# Design review: a minibinder for a Halomonas antitoxin component

The target is a putative TIGR02293-family antitoxin component of a toxin-antitoxin system from Halomonas.

Target sequence: MTPQQKQPHPDKNGPSHPEGKISNADADKIWESAIELFGGNEALARDWMNTEAMALDWRKPIDVMVDDPTAVMDLITRVAYGVYT

Starting binder sequence: DKEELIEKIIEKFLRKLERKAKSPEQIEIIRKFIGKYKGPIIKAAQKAKDEKLGELIGDLLVIYILRYLKKNKDKLPDDIKDFFKRIIRDRQ

The two are predicted to dock like this:
Amino acid sequence: MTPQQKQPHPDKNGPSHPEGKISNADADKIWESAIELFGGNEALARDWMNTEAMALDWRKPIDVMVDDPTAVMDLITRVAYGVYT
Amino acid sequence: DKEELIEKIIEKFLRKLERKAKSPEQIEIIRKFIGKYKGPIIKAAQKAKDEKLGELIGDLLVIYILRYLKKNKDKLPDDIKDFFKRIIRDRQ
Repeated sequence: MTPQQKQPHPDKNGPSHPEGKISNADADKIWESAIELFGGNEALARDWMNTEAMALDWRKPIDVMVDDPTAVMDLITRVAYGVYT
Repeated sequence: DKEELIEKIIEKFLRKLERKAKSPEQIEIIRKFIGKYKGPIIKAAQKAKDEKLGELIGDLLVIYILRYLKKNKDKLPDDIKDFFKRIIRDRQ
């Protein structure tokens, strides 16, 4: 029994879900980047992904990434610049 | 100039947050918090379009609040932690 590192997708079961329009690669990249914003703290990244963002018209990043993953990555990139610079 | 505009927006956020405070301790901690993150916010917002500054700064504040709570979770009184959580929850 080898403990496997869990995927950072707590609200999604898999990349082949037809209701999601986001690819596995896009979803993985967004979650990895969001987790990095919080120094590897997955619970805080989940909290932020479920918090309405003004730049996303008061929509949650977790909801926006399904339809517009580029907008979420752009937001993460911009705020990460301020966090780490 | 751009830095002055960003500072004015930060000051407007600070005033809004002070009005949500219910104790002198809450006012003191929000002033300390804003003072700590003012420089990083100015850096992050330098290249954003002027009409987008409020959104960016507001979204940065959420991220900085979450990181601040993580960093200080064992040091902050419960009422201070609850104050920051309420700020995030009641932003609209």

Every structure and outcome below is a computational prediction of binding; none comes from an assay.

## R67L

Provided R67L is present, the binder's hold on the target is predicted to loosen greatly compared with the starting design, which was kept. R67 sits on the binder's helix 3, where its side chain hydrogen-bonded to the backbone of the target's L37 and packed on the target's F38 and V83. The variant gave no reliable pose, so its new contacts can't be described. Leucine is greasy but uncharged and cannot make that hydrogen bond, which probably accounts for at least part of the loss.

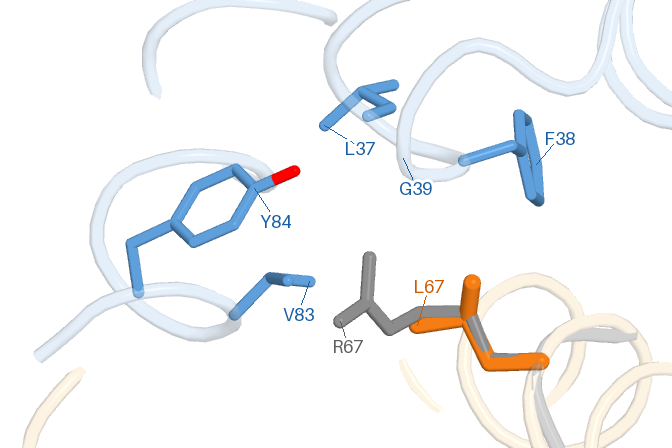
R67L laid onto the earlier design's pose, with the old side chain gray, the new one orange and the target's L37, F38, G39, V83 and Y84 blue. Dashes in these pictures mark polar contacts in a single prediction; the discussion ignores those that don't recur across predictions.

## L66A

Scoring L66A suggests much poorer predicted binding to the target, so the starting design remained the best design so far. L66, next to R67 on helix 3, packed on the target's F38 and W48, two large aromatic residues. No trustworthy pose came back for the variant. Alanine is hydrophobic too, but much smaller, so the likely problem is that it fills too little of the space beside those rings.

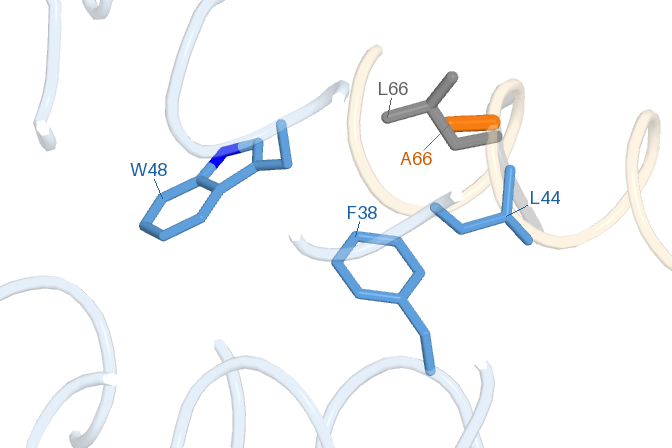
L66A laid onto the earlier design's pose, near the target's F38, L44 and W48.

## K52E

Binding-wise, the K52E variant is predicted to be improved over the starting design, and it became the best design so far. Residue 52 is also on helix 3. As lysine it had no steady contact with the target; as glutamate it formed a salt bridge with the target's R78. A few contacts were lost elsewhere: the binder's L56 no longer packed on R78, and its Y64 and R67 no longer packed on the target's V83. The likeliest reason for the gain is charge: lysine and arginine repel, while glutamate and arginine attract.

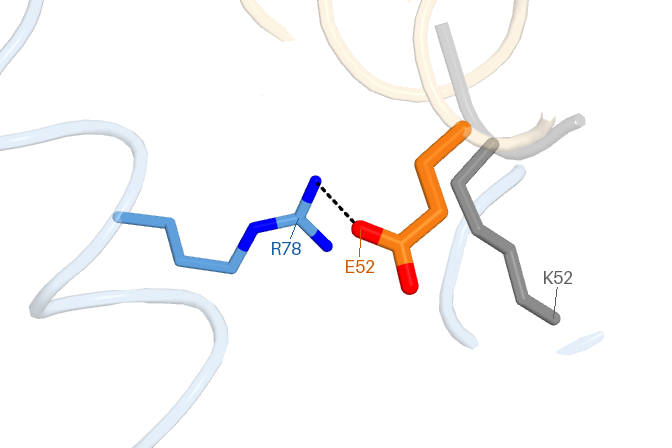
K52E beside the target's R78.

## L60P

L60P is predicted to make binding far weaker than in the K52E design, which was carried forward unchanged. L60 lies midway along helix 3 and packed on the target's V79 and G82. The variant had no dependable pose. Proline is hydrophobic, but it fits poorly inside a helix, so the edit probably disturbed the very helix that carries most of the binder's contacts, as well as removing leucine's own packing.

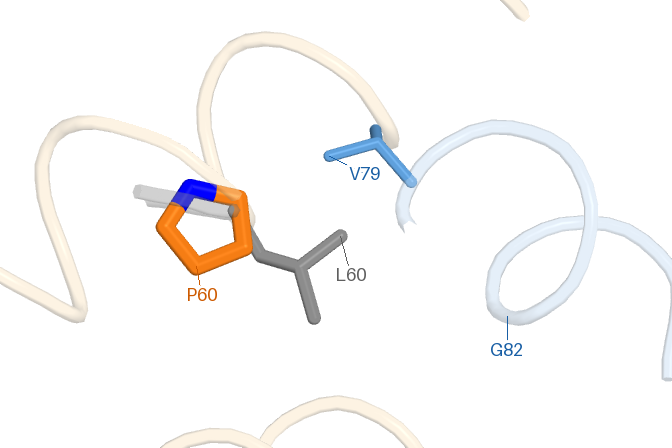
L60P near the target's V79 and G82.

## I88A

Provided I88A is present, the binder's hold on the target is expected to loosen greatly relative to the best design so far, still the K52E design. I88 is on helix 4 and made only a marginal contact with the target's T51. With alanine, no reliable pose was found. So slight a contact doesn't explain so large a drop. One possibility is that isoleucine's hydrophobic bulk matters more inside the binder than against the target, but the contacts can't confirm it.

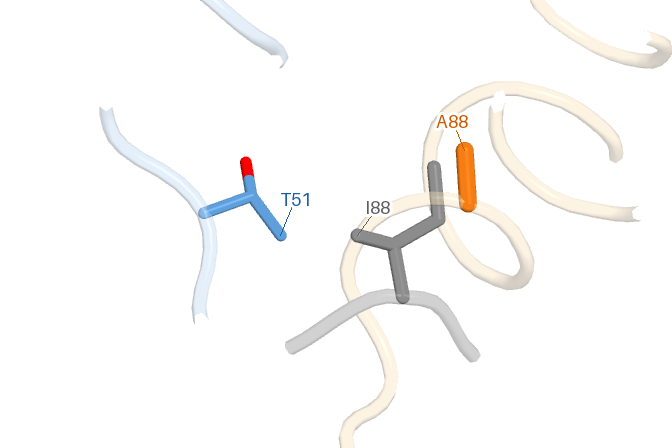
I88A near the target's T51.

## E55L

Scoring E55L suggests better predicted binding to the target than the K52E design, so this edit was kept as well. Residue 55, on helix 3, packed on the target's M54 and A55 both before and after. The partners stayed the same while the side chain's character changed. M54 and A55 are hydrophobic, and a plausible reading is that leucine suits them better than a charged glutamate, which gains little from such neighbors.

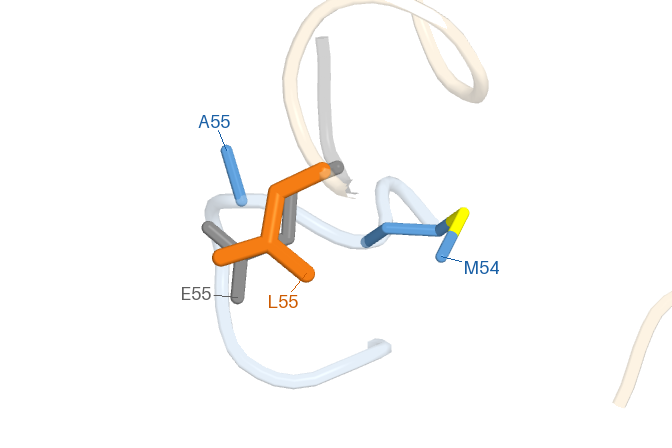
E55L against the target's M54 and A55.

## A44M

Binding-wise, the A44M variant is predicted to be impaired relative to the best design so far, which now held K52E and E55L and was retained. A44 is on helix 2 and packed on the target's Y81. Methionine packed on the target's G82 instead. Nearby, the binder's K47 picked up packing on Y81 and its L60 on G82. More contacts did not mean a better prediction here. The bulkier side chain may have been too large for the space alanine occupied, displacing its neighbors.

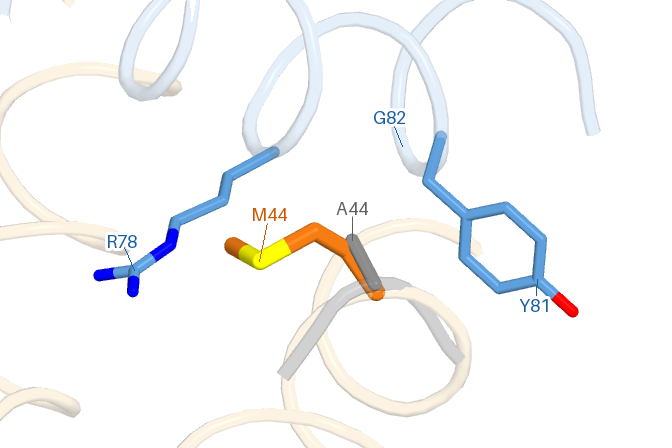
A44M near the target's R78, Y81 and G82.

## R67A

R67A is predicted to make binding far weaker, and the best design so far stayed as it was. As before, R67's side chain hydrogen-bonded to the backbone of the target's L37 and packed on F38 and V83. Alanine gave no usable pose. Like leucine at this position, it cannot form the hydrogen bond; it also lacks the length to replace the packing. That both uncharged replacements fared so badly suggests that arginine's polar end matters here.

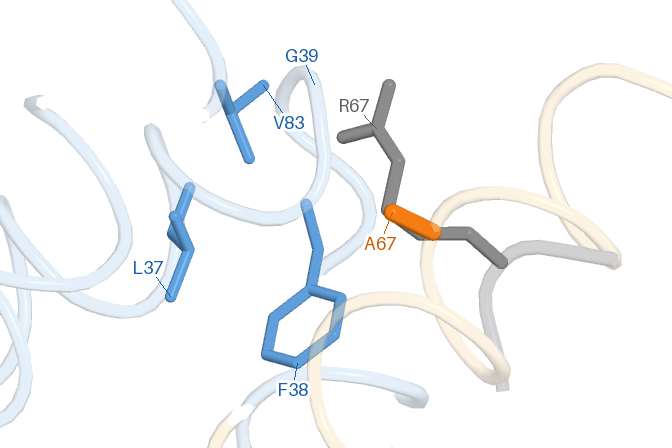
R67A near the target's L37, F38, G39 and V83.

## V62I

Provided V62I is present, the binder's hold on the target is predicted to loosen greatly, so the design with K52E and E55L was kept. V62 is on helix 3 but touched the target only lightly, at W48 and T51. Isoleucine kept a slight contact with T51 and lost the one with W48. That is a small change for such a large predicted penalty, and the contacts don't account for it. The extra bulk may be poorly accommodated, but this is only a guess.

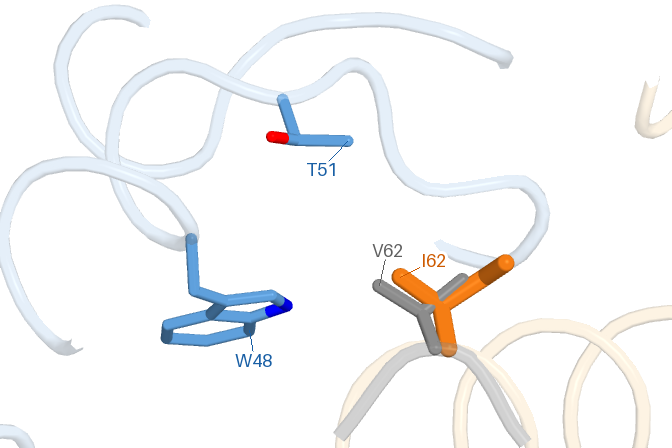
V62I near the target's W48 and T51.

## I63E

Scoring I63E suggests much poorer predicted binding to the target, and the best design so far was left unchanged. I63, on helix 3, packed on four of the target's hydrophobic residues: L37, F38, W48 and V79. The glutamate variant had no credible pose. The probable reason is simple: a negative charge placed among greasy side chains gives up its contact with water and finds no partner among those four.

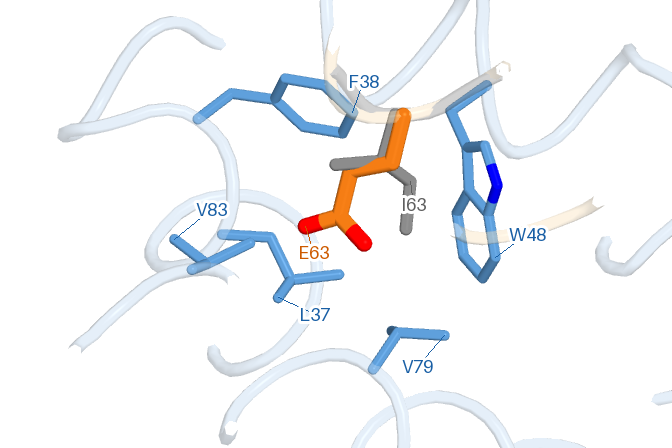
I63E laid onto the earlier design's pose, near the target's L37, F38, W48, V79 and V83.

## L66M

Binding-wise, the L66M variant is predicted to be improved, and the edit joined K52E and E55L in the best design so far. L66 had packed on the target's F38 and W48. Methionine kept both contacts and added packing on the target's T51. It is hydrophobic like leucine, but longer and more flexible, which may be how it reaches the extra residue without giving up the aromatic pair.

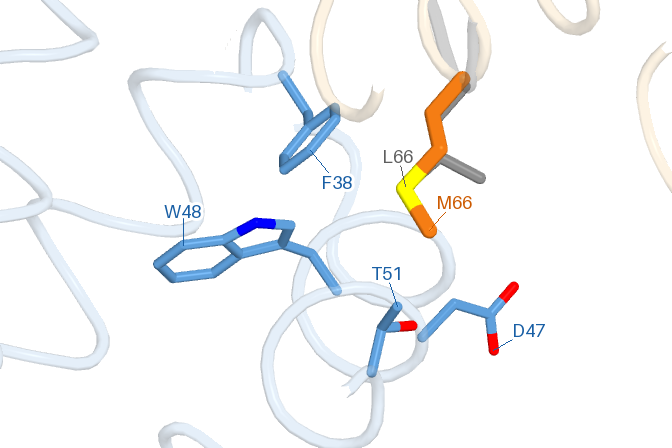
L66M near the target's F38, D47, W48 and T51.

## R89K

R89K is predicted to make binding no different, so the best design so far was not changed. R89 is on helix 4 and had no steady contact with the target, and neither did the lysine that replaced it. The swap also preserves the positive charge. With nothing at the interface altered, an unchanged prediction is what one would expect.

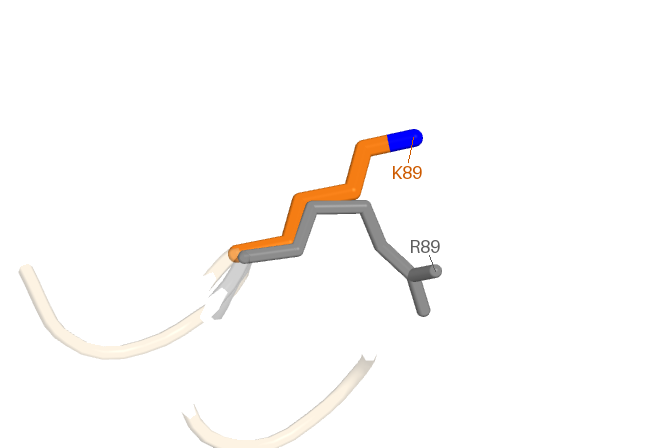
R89K, with no target residue close enough to be drawn.

## Q92N

Provided Q92N is present, the binder's hold on the target is predicted to stay about the same, and the best design so far was retained. Q92 is the binder's last residue, in a loop, and it packed on the target's W58. Asparagine did the same. The two side chains share the same amide group and differ only slightly in length, a difference that seems not to matter here.

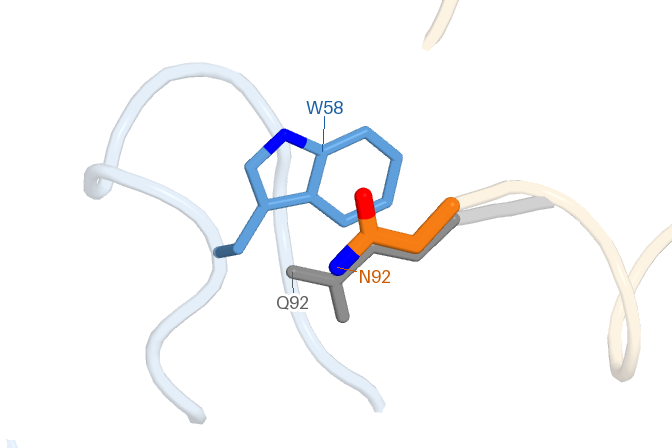
Q92N against the target's W58.

## R91H

Scoring R91H suggests much poorer predicted binding to the target, leaving the best design so far in place. R91, in the same loop, hydrogen-bonded through its side chain to the backbone of the target's E52 and packed on the target's W58. The histidine variant produced no reliable pose. Histidine is shorter than arginine and often uncharged, so it may fail to cover both contacts at once.

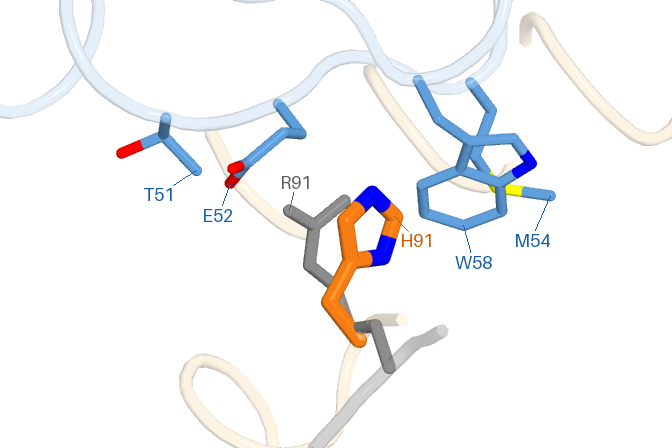
R91H near the target's T51, E52, M54 and W58.

## I88E

Binding-wise, the I88E variant is predicted to be severely impaired, and the best design so far was kept. I88 still had only its marginal contact with the target's T51, and no dependable pose emerged with glutamate. The target contact again explains little. Alanine removed bulk here and glutamate added charge, and both did badly, which fits a need for a large hydrophobic side chain, perhaps within the binder itself.

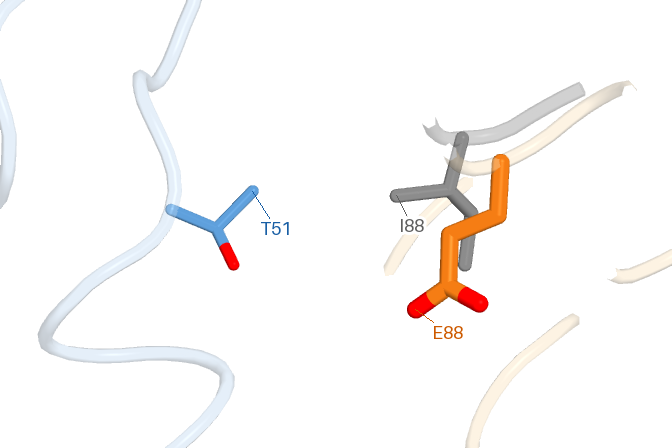
I88E near the target's T51.

## Q92M

Q92M is predicted to make binding weaker, so the best design so far kept its glutamine. Q92 had packed on the target's W58; methionine left that residue and only grazed the target's M54. Other contacts shifted too. The binder's F13 gained packing on M54, while M66 lost T51, R67 lost V83, and R91 lost its hydrogen bond to the backbone of E52. Losing the amide group may have cost the W58 contact, though the wider shift makes a single cause hard to assign.

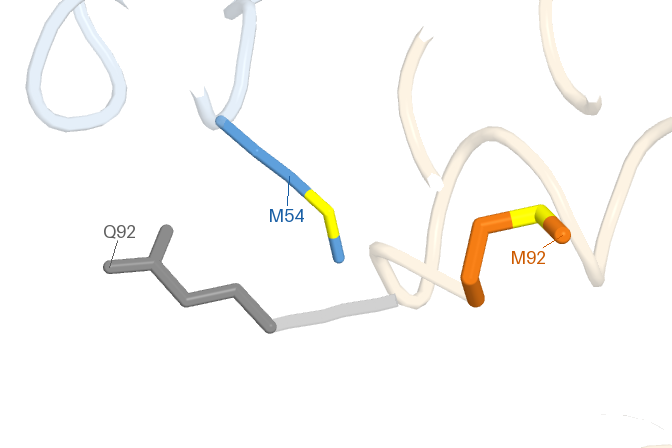
Q92M near the target's M54, with the old binder laid onto the new pose.

## V62S

Provided V62S is present, the binder's hold on the target is predicted to loosen greatly, and the best design so far stood. V62's light contacts with the target's W48 and T51 disappeared. The binder's K43 gained a hydrogen bond to the backbone of T85, and Y64 moved its hydrogen bond from the backbone of G82 to that of V79, where it also packed. Lost were the E52 salt bridge with R78 and L55's packing on A55. Serine is smaller and polar, so it may support this stretch of helix less well.

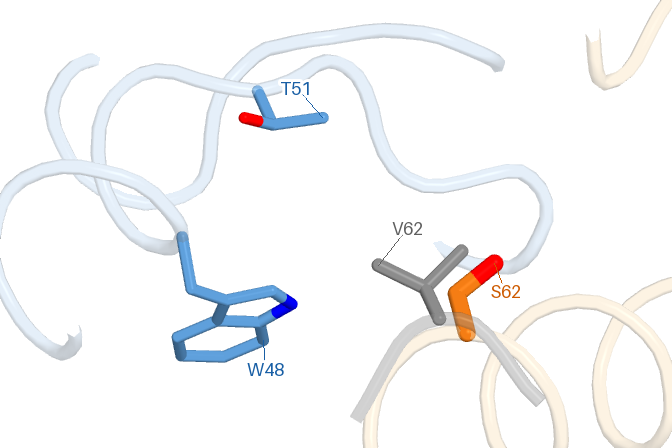
V62S near the target's W48 and T51.

## The final design

The overall best is the starting design with K52E/E55L/L66M, predicted to bind far better than the start. Each edit was added singly, and each brought a predicted gain.

Final binder sequence: DKEELIEKIIEKFLRKLERKAKSPEQIEIIRKFIGKYKGPIIKAAQKAKDEELGLLIGDLLVIYIMRYLKKNKDKLPDDIKDFFKRIIRDRQ

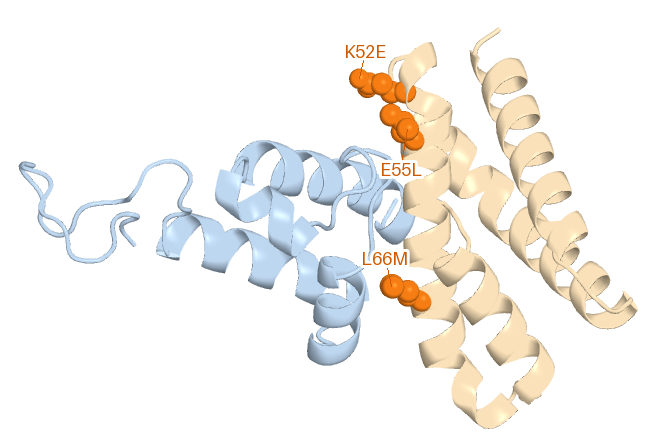
The whole final complex, with the target pale blue, the binder pale orange and the side chains that differ from the start shown as orange spheres.

## What this target wants from a binder

The predictions favor a helix that lays hydrophobic side chains against the target's F38, W48 and V79. Position 63 carries the broadest share of that packing and should stay greasy, since glutamate there was predicted to be ruinous. Position 66 needs length as well as greasiness: methionine was favored over leucine, and alanine fell far short. Position 55 faces M54 and A55, where leucine was favored over glutamate.

Charge pays where it has a partner. Glutamate at 52 meets the target's R78. Arginine at 67 and at 91 reaches backbone on the target, at L37 and E52 respectively, and no replacement tried at either position held up. At 92, glutamine and asparagine were equivalent against W58, while methionine was worse.

Avoid proline at 60, and avoid enlarging alanine 44 to methionine. Leave V62 and I88 alone: they barely touch the target, yet every change tried there was predicted to be very costly, for reasons the contacts don't settle. Position 89 tolerated lysine and looks like a freer site. D59, Y64, L56 and K70 also contact the target but were never varied, so their importance remains an open question.